Target, a putative phage transcription regulator from Vibrio: MNNQISLISDDDIDAAFLDHADKLPEVTKLWPQDAQALFVHMKANFEKDHDEQKATELALRALLEMSEYGGGMQFYLPKKDTLFIALRDIQIWSLFNGRNVRELSKRFGITQARIYFILGEQRKIEHQRNQPRLF

Starting antibody Fv: VH: EVQLQQSGAELVRPGALVKLSCKASGFILEDAVIHWVKQRPEQGLELIGWIAGFDGATIYDPKFQDKASITADTSSNTAYLQLSSLTSEDTAVYYCARLTYTNTLYWGQGTTLTVSS VL: DIKMTQSPSSMSASLGESVTITCKASRDINNQLSWYQQKPWKSPKTLIYYANNLKDGVPSRFSGSGSGQDYSLTISSLESDDTATYYCLQNYDDPVTFGSGTKLELK

The predicted pose of the binder on its target:
């Protein structure tokens, strides 16, 4: 069974945002305080790499996707370190070229043994992802 | 269930060579990193080195570079520690240990090596 | 190599007491430190990983703390089962290195 994919396309969000961006501060005041705080936090962080309009669009898009997925239910996000470790491991796998374990070890600030452990785990994941299912 | 089953106790003479084994079950050695650790009687733990099953890469602590040889046989899912030119200083328990998800070691039961005239 | 200075080397304590074992790294190891318990004639077992995370199944009277170069293992409300040697291990930089161990005996 496939996971539910977002029902809102990127084009829909972009168009709606452009039409109503100047009204967002007033509308967000109607949201729960936790949602408002999360929006402000995400927007501020996106502004490090984007102008205010794009940062607002990205933060709104992220909240809409989480709302579509969670839909008023409680769920827990993993701690930041857990998410960072998972993303780091994926990045190590993507950067690995067969001969750069020492360089990866220095770049990511972990032992060569740990790099090799991560490579082994990522290879297992790739094999599972590429295997056909039998029905 | 993850297990590391080490070979039995060895009693050897000085100058001999010994090969200790560490058989993995519950995981594939090719996906693992196996450490070897020495513990002399009434003393602490010393890293000998490790082997990565991914490509056979090894790293040794400098103290053991001329003493130890670490290998792995993926077909038998077994890692090996070979010790050469044995002396009484090599009398110890030798552990193999798997590196875990939490960046810790999961230890085998150890192999006692006694070097005696 | 990163040197791990563990203290004390041995200690005796009474049931119900609280004890603290320390490890100091020769440089910052970014919380990449684990604690092991080795009971007589047994292999080491993990107690604490990443400086302060309790491994599943380990009693909550064990706790880890510290950061940077300075780390501690605290055992509160000692029980007879806690008679063991305790080791820290840094897994921050190759080669990994152990503390010299702390032998704990109960009286």
């Amino acid at each position: 069974m496939n996971n539910q994919i977002s029902l809102i396309s990127d084009d829909d969000i972009d168009a709606a945002f452009l039409d109503h961006a100047d009204k967002l501060p007033e509308v967000t005041k109607l949201w729960p305080q936790d949602a408002q705080a999360l929006f402000v936090h995400m927007k501020a962080n996106f502004e490090k790499d984007h102008d205010e309009q794009k940062a607002t669009e990205l933060a709104l898009r992220a909240l809409l996707e989480m709302s579509e997925y969670g839909g008023g239910m409680q769920f827990y996000l993993p701690k930041k370190d857990t998410l960072f470790i998972a993303l780091r491991d994926i990045q190590i796998w993507s950067l690995f070229n067969g001969r750069n374990v020492r360089e990866l070890s220095k770049r990511f600030g972990i032992t060569q043994a740990r790099i090799y452990f991560i490579l082994g785990e990522q290879r297992k994941i790739e094999h599972q992802r590429n295997q056909p299912r039998l029905f | 269930e993850v297990q590391l089953q080490q070979s039995g106790a060895e009693l050897v003479r000085p100058g001999a060579l010994v090969k200790l084994s560490c058989k993995a079950s519950g995981f594939i050695l090719e996906d693992a990193v196996i450490h070897w650790v020495k513990q002399r009687p009434e003393q602490g733990l010393e890293l000998i080195g490790w082997i990565a099953g991914f490509d056979g890469a090894t790293i040794y602590d400098p103290k053991f570079q001329d003493k130890a040889s670490i290998t792995a046989d993926t077909s038998s899912n077994t890692a090996y520690l070979q010790l050469s030119s044995l002396t009484s200083e090599d009398t110890a328990v030798y552990y193999c240990a798997r590196l875990t998800y939490t960046n810790t070691l999961y230890w085998g039961q150890g192999t006692t090596l006694t070097v005696s005239s | 190599d990163i040197k791990m200075t563990q203290s004390p080397s041995s200690m005796s304590a009474s049931l119900g007491e609280s004890v603290t074992i320390t490890c100091k790294a020769s440089r910052d190891i970014n919380n990449q430190l684990s604690w092991y318990q080795q009971k007589p004639w047994k292999s080491p077992k993990t107690l604490i990983y990443y400086a302060n995370n309790l491994k599943d199944g380990v009693p909550s009277r064990f706790s880890g703390s510290g950061s940077g170069q300075d780390y501690s293992l605290t055992i509160s409300s000692l029980e007879s089962d806690d008679t063991a040697t305790y080791y820290c291990l840094q897994n921050y930089d190759d080669p990994v290195t152990f503390g010299s161990g702390t032998k704990l005996e109960l009286k």

The site was a mostly helical stretch of the target, from T111 to K124, with aromatic Y116 and F117 lying between the basic R114, R123 and K124. CDR-H2 surrounded Y116, CDR-H3 met R114 and F117, CDR-H1 reached R123, and CDR-L3 sat beside T111.

Binder residues are marked VH or VL, and numbering is sequential along each chain. All structures and binding outcomes here were computed, and none is an experimental finding.

## VH 100 and VL 91

The first mutant combined VH T100->H and VL N91->K. The threonine's backbone had hydrogen-bonded to target R114, while the asparagine only grazed target T111. This binder was predicted to underperform the incumbent, the best design so far, which here was the starting Fv.

The histidine lost that bond, VH L99 came away from target R114, and VL D94 lost its hydrogen bond to target Q112. Histidine may have displaced the loop, or lysine may have suited the basic site poorly.

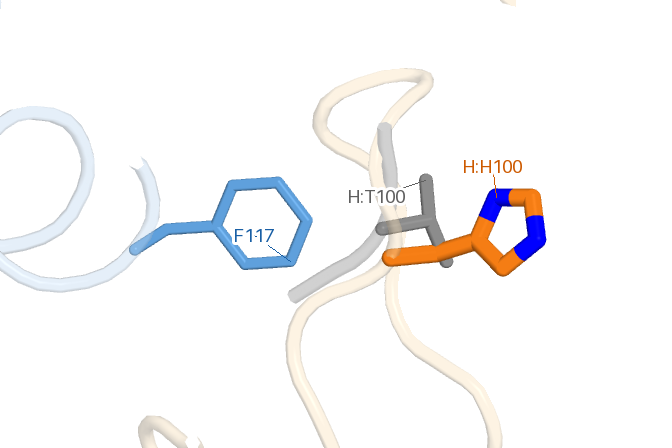
VH T100->H near target F117, with the old side chain in gray, the new in orange and the target in blue. Only one of the repeated predictions is pictured each time, with dashes for its possible hydrogen bonds; the text follows the consensus of the predictions, so the two can differ.

## VH 99 and VL 92

VH L99->K replaced a leucine lying against target A113, R114 and F117, and VL Y92->H changed a tyrosine skirting target G109 to T111. Set against the incumbent, the mutant was predicted to bind more weakly.

Both new residues kept the same neighbours, so contacts did not explain the loss. A positive charge beside target R114 was a plausible cause.

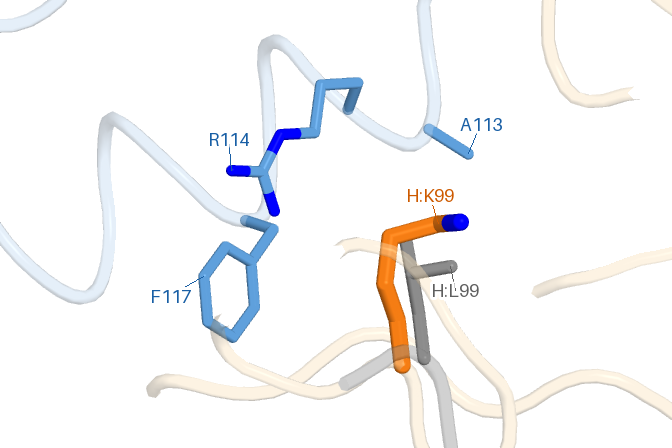
VH L99->K with target A113, R114 and F117.

## VH 99 and VH 101

VH L99->Y changed the same leucine, alongside VH Y101->E, where tyrosine had touched target F117 and bonded through its backbone to R114. The binder with both mutations was predicted to outbind the incumbent, and it took over.

VH Y99 rested on target R114 and F117, and VH E101 kept its predecessor's contacts, although VH V33 and VH N103 lost some packing. A ring against arginine, or an acid near a basic surface, could have supplied the gain.

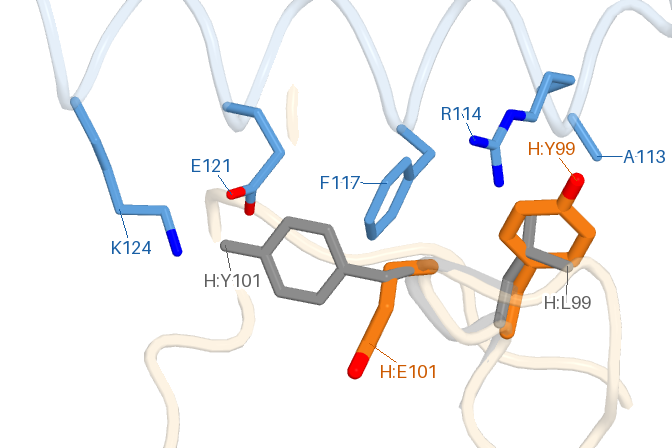
VH L99->Y and VH Y101->E with target A113, R114, F117, E121 and K124.

## VH 57 and VH 99

VH A57->T altered an alanine on target Y116, and VH Y99->I removed the ring from target R114 and F117. Carrying this pair, the binder fell short of the incumbent in predicted binding.

The threonine added a hydrogen bond to target Y116, and VH V33 regained packing, but the isoleucine touched A113 and F117 without engaging R114. Losing the arginine contact may have outweighed the additions.

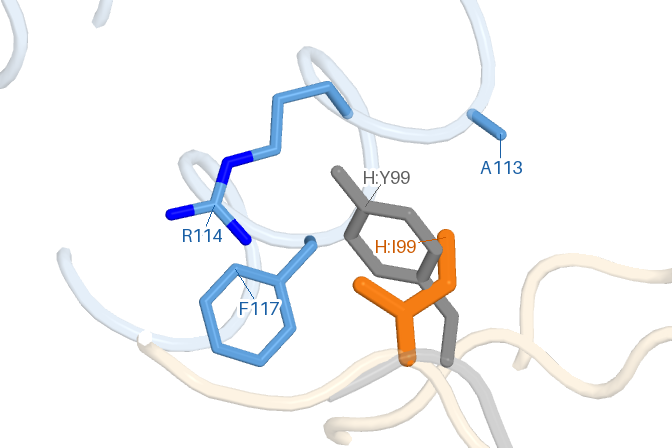
VH Y99->I with target A113, R114 and F117.

## VH 31 and VH 100

VH D31->N came with VH T100->S. The aspartate had formed a salt bridge with target R123 and touched G120 and K124, and the threonine's backbone had bonded to target R114. Mutant and incumbent were predicted to bind about equally, so the incumbent stayed.

The asparagine hydrogen-bonded to target R123 and still touched G120, while the serine preserved the backbone bond. Apparently neither the charge nor threonine's methyl group was essential.

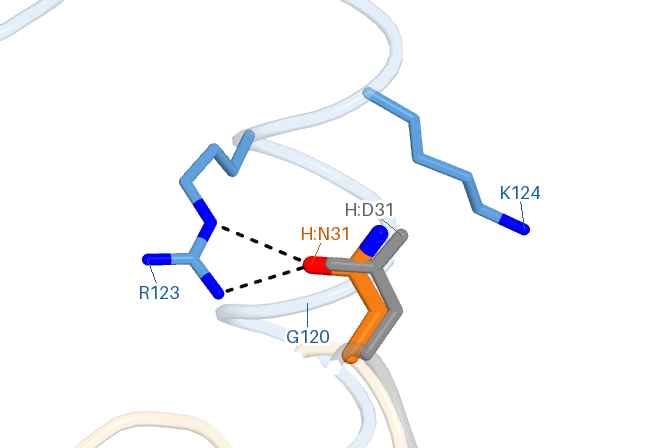
VH D31->N with target G120, R123 and K124.

## VH 99 and VL 92 revisited

VH Y99->R replaced the ring on target R114 and F117, and VL Y92->W enlarged a residue brushing target T111. The binder with these mutations was predicted to underperform the incumbent by a wide margin.

No reliable complex emerged, leaving no contacts to interpret. Repulsion from target R114 would agree with the earlier lysine mutant at VH 99, though the bulky tryptophan may have contributed.

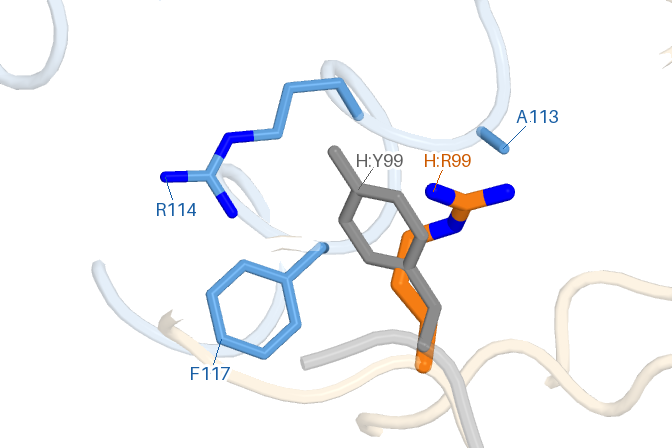
VH Y99->R with target A113, R114 and F117.

## VH 31, VH 55 and VL 52

This mutant carried VH D31->R, VH D55->K and VL N52->D. The first aspartate had paired with target R123, the second had hydrogen-bonded to target Y116, and the asparagine had no lasting contact. Its predicted binding fell far below the incumbent's.

The Fv could not be placed on the target with any certainty. Turning two interface acids into bases probably set it against the site's positive charge.

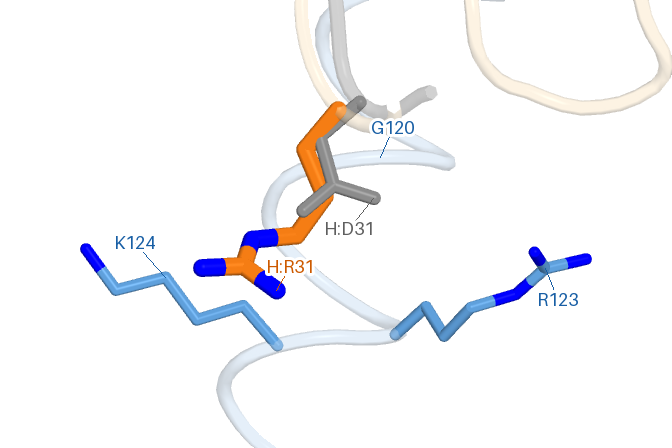
VH D31->R with target G120, R123 and K124.

## VH 31 and VH 99

VH D31->Y replaced the acid paired with target R123, and VH Y99->L restored leucine where the ring had met target R114 and F117. Compared with the incumbent, the mutant had much the same predicted binding, and it was not kept.

VH Y31 spread over target G120, R123, K124 and H127, hydrogen-bonding to the last, while VH E30 took up the salt bridge to R123. The leucine touched target A113 and F117 but not R114. A gain and a loss may have cancelled, or both mutations may have mattered little.

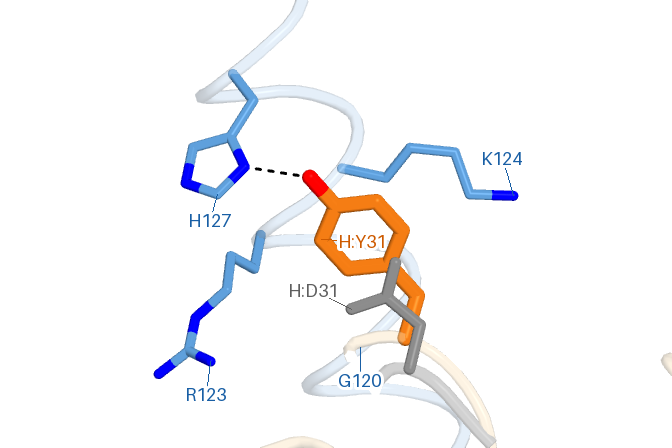
VH D31->Y with target G120, R123, K124 and H127.

## VH 31, VH 54 and VL 92

VH D31->N, beside target R123, and VL Y92->H, near target T111, returned with VH F54->L. The phenylalanine had spanned target W93, F96, Y116, L119, G120 and R123. The binder with all three was predicted to outbind the incumbent and replaced it.

The leucine touched only target F96, Y116 and L119. Target R123 hydrogen-bonded to VH N31 and formed a salt bridge with VH E30, while VL H92 remained peripheral. The smaller hydrophobe may have fitted better, since its companions had appeared earlier in mutants without a gain, but it was never tested alone.

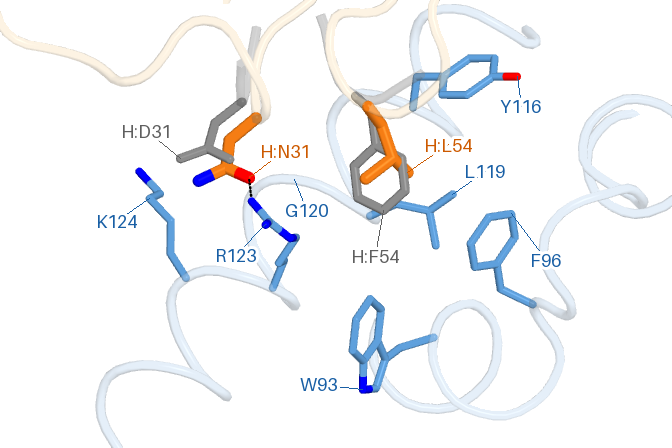
VH F54->L and VH D31->N with target W93, F96, Y116, L119, G120, R123 and K124.

## VH 33 and VH 101

VH V33->L lengthened a side chain on target Y116, and VH E101->Q neutralized one on target F117. With this pair, the binder trailed the incumbent badly in predicted binding.

Contacts did not account for this, as the leucine added target A113 and F117, and the glutamine's backbone bonded to target R114. Crowding at the centre or the loss of a helpful negative charge could have been responsible.

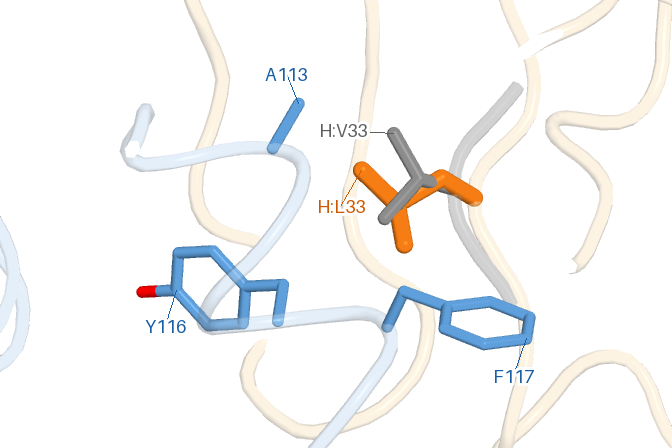
VH V33->L with target A113, Y116 and F117.

## VH 55 and VH 59

VH D55->H changed the aspartate bonded to target Y116, and VH I59->R changed an isoleucine resting on target Q112. Relative to the incumbent, the mutant was predicted to bind far more weakly.

The histidine left target Y116 for F96, and VH L54 also lost touch with Y116. The arginine hydrogen-bonded to target Q112 but lay close to target R102. A looser hold on the tyrosine and charge repulsion were both likely costs.

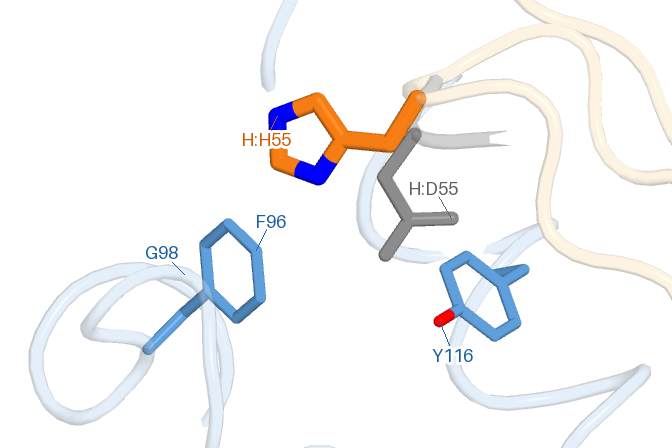
VH D55->H with target F96, G98 and Y116.

## VL 91 and VL 94

VL N91->T, at the fringe of target T111, accompanied VL D94->N. The aspartate had leaned on target T111 and hydrogen-bonded to the backbone of Q112. The binder with both was predicted to fall well behind the incumbent.

VL N94 lost the bond and only skimmed target T111 to A113, while VL T91 stayed marginal. Aspartate suits the exposed backbone NH groups at the start of a helix, which may explain why a neutral amide was a poor substitute.

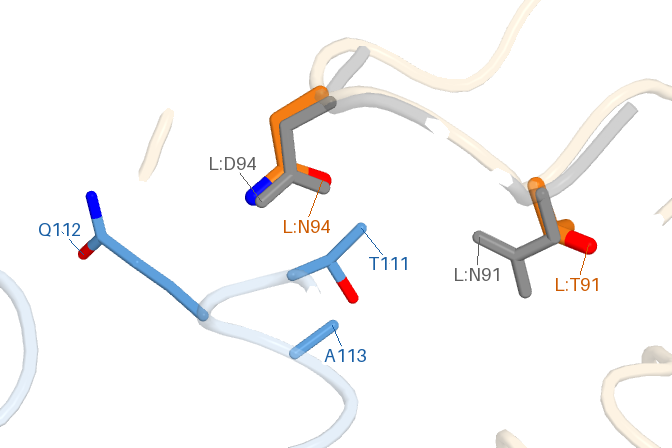
VL D94->N and VL N91->T with target T111, Q112 and A113.

## VL 91 and VL 96

VL N91->L changed the asparagine grazing target T111, and VL V96->G removed a side chain with no persistent target contact. This binder was predicted to outperform the incumbent, and both mutations were kept.

Neither position gained a contact. However, VL D94 now bonded to the backbones of both target Q112 and A113, and VH V33 reached A113. The effect was probably indirect, through a resettling of CDR-L3.

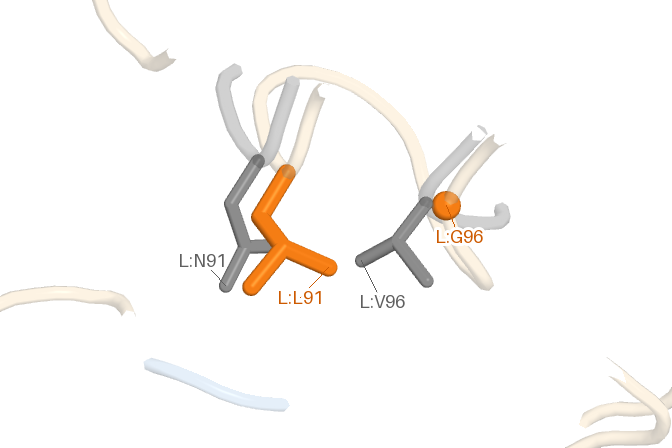
VL N91->L and VL V96->G, with no target residue near enough to draw.

## VL 50 and VL 92

VL Y50->N and VL H92->Q replaced residues that had lightly touched target R114 and T111, respectively. In predicted binding, mutant and incumbent were about level, and the incumbent stayed.

The asparagine made no consistent contact, and the glutamine still just reached target T111. Both positions seemed to contribute little directly.

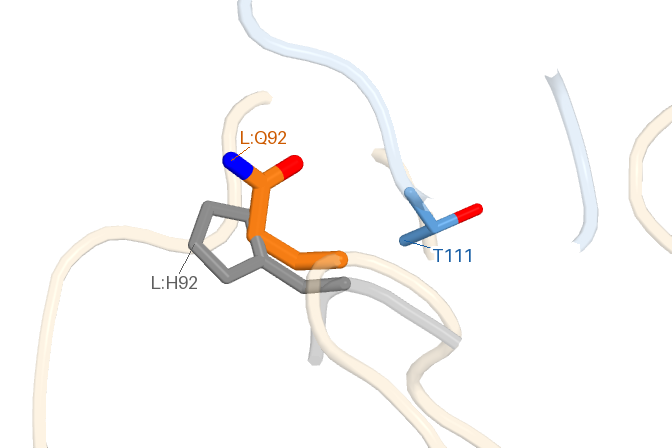
VL H92->Q with target T111.

## The best design and what the target favored

The best design carried VH D31->N, F54->L, L99->Y and Y101->E, with VL N91->L, Y92->H and V96->G. It was predicted to bind far better than the starting Fv, through a confidently modelled interface.

Its sequence: VH: EVQLQQSGAELVRPGALVKLSCKASGFILENAVIHWVKQRPEQGLELIGWIAGLDGATIYDPKFQDKASITADTSSNTAYLQLSSLTSEDTAVYYCARYTETNTLYWGQGTTLTVSS VL: DIKMTQSPSSMSASLGESVTITCKASRDINNQLSWYQQKPWKSPKTLIYYANNLKDGVPSRFSGSGSGQDYSLTISSLESDDTATYYCLQLHDDPGTFGSGTKLELK

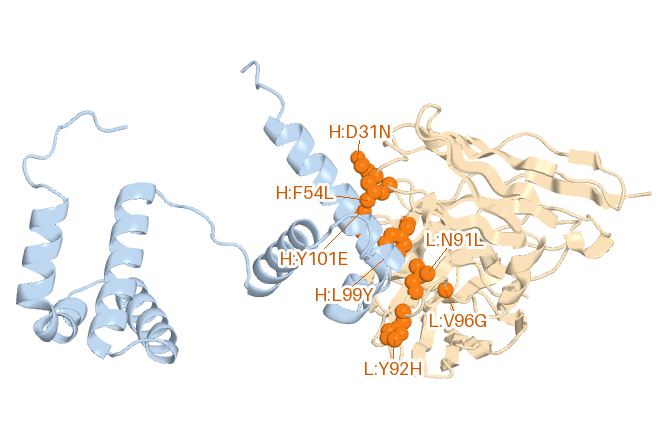
The final complex, with the target in pale blue, the binder in pale orange and side chains that differ from the start as orange spheres.

Because mutations always came in groups, preferences at single positions remained inferences. The predictions favored enclosing target Y116 with VH W50, a compact valine at VH 33, leucine at VH 54 and a hydrogen-bonding aspartate at VH 55. At target R114 and F117, they favored tyrosine at VH 99, glutamate at VH 101 and intact hydrogen bonds from the CDR-H3 backbone.

Acids held both ends of the site, with VL D94 at the start of the target helix and VH E30 at target R123. The former appeared to benefit from leucine at VL 91 paired with glycine at VL 96, while VH 31 accepted aspartate, asparagine or tyrosine.

Above all, the predictions favored keeping new positive charge away from this basic site, since every mutant that introduced lysine or arginine fared worse. They also argued against giving up VH D55 or VL D94, and against treating extra contacts as evidence of a better fit.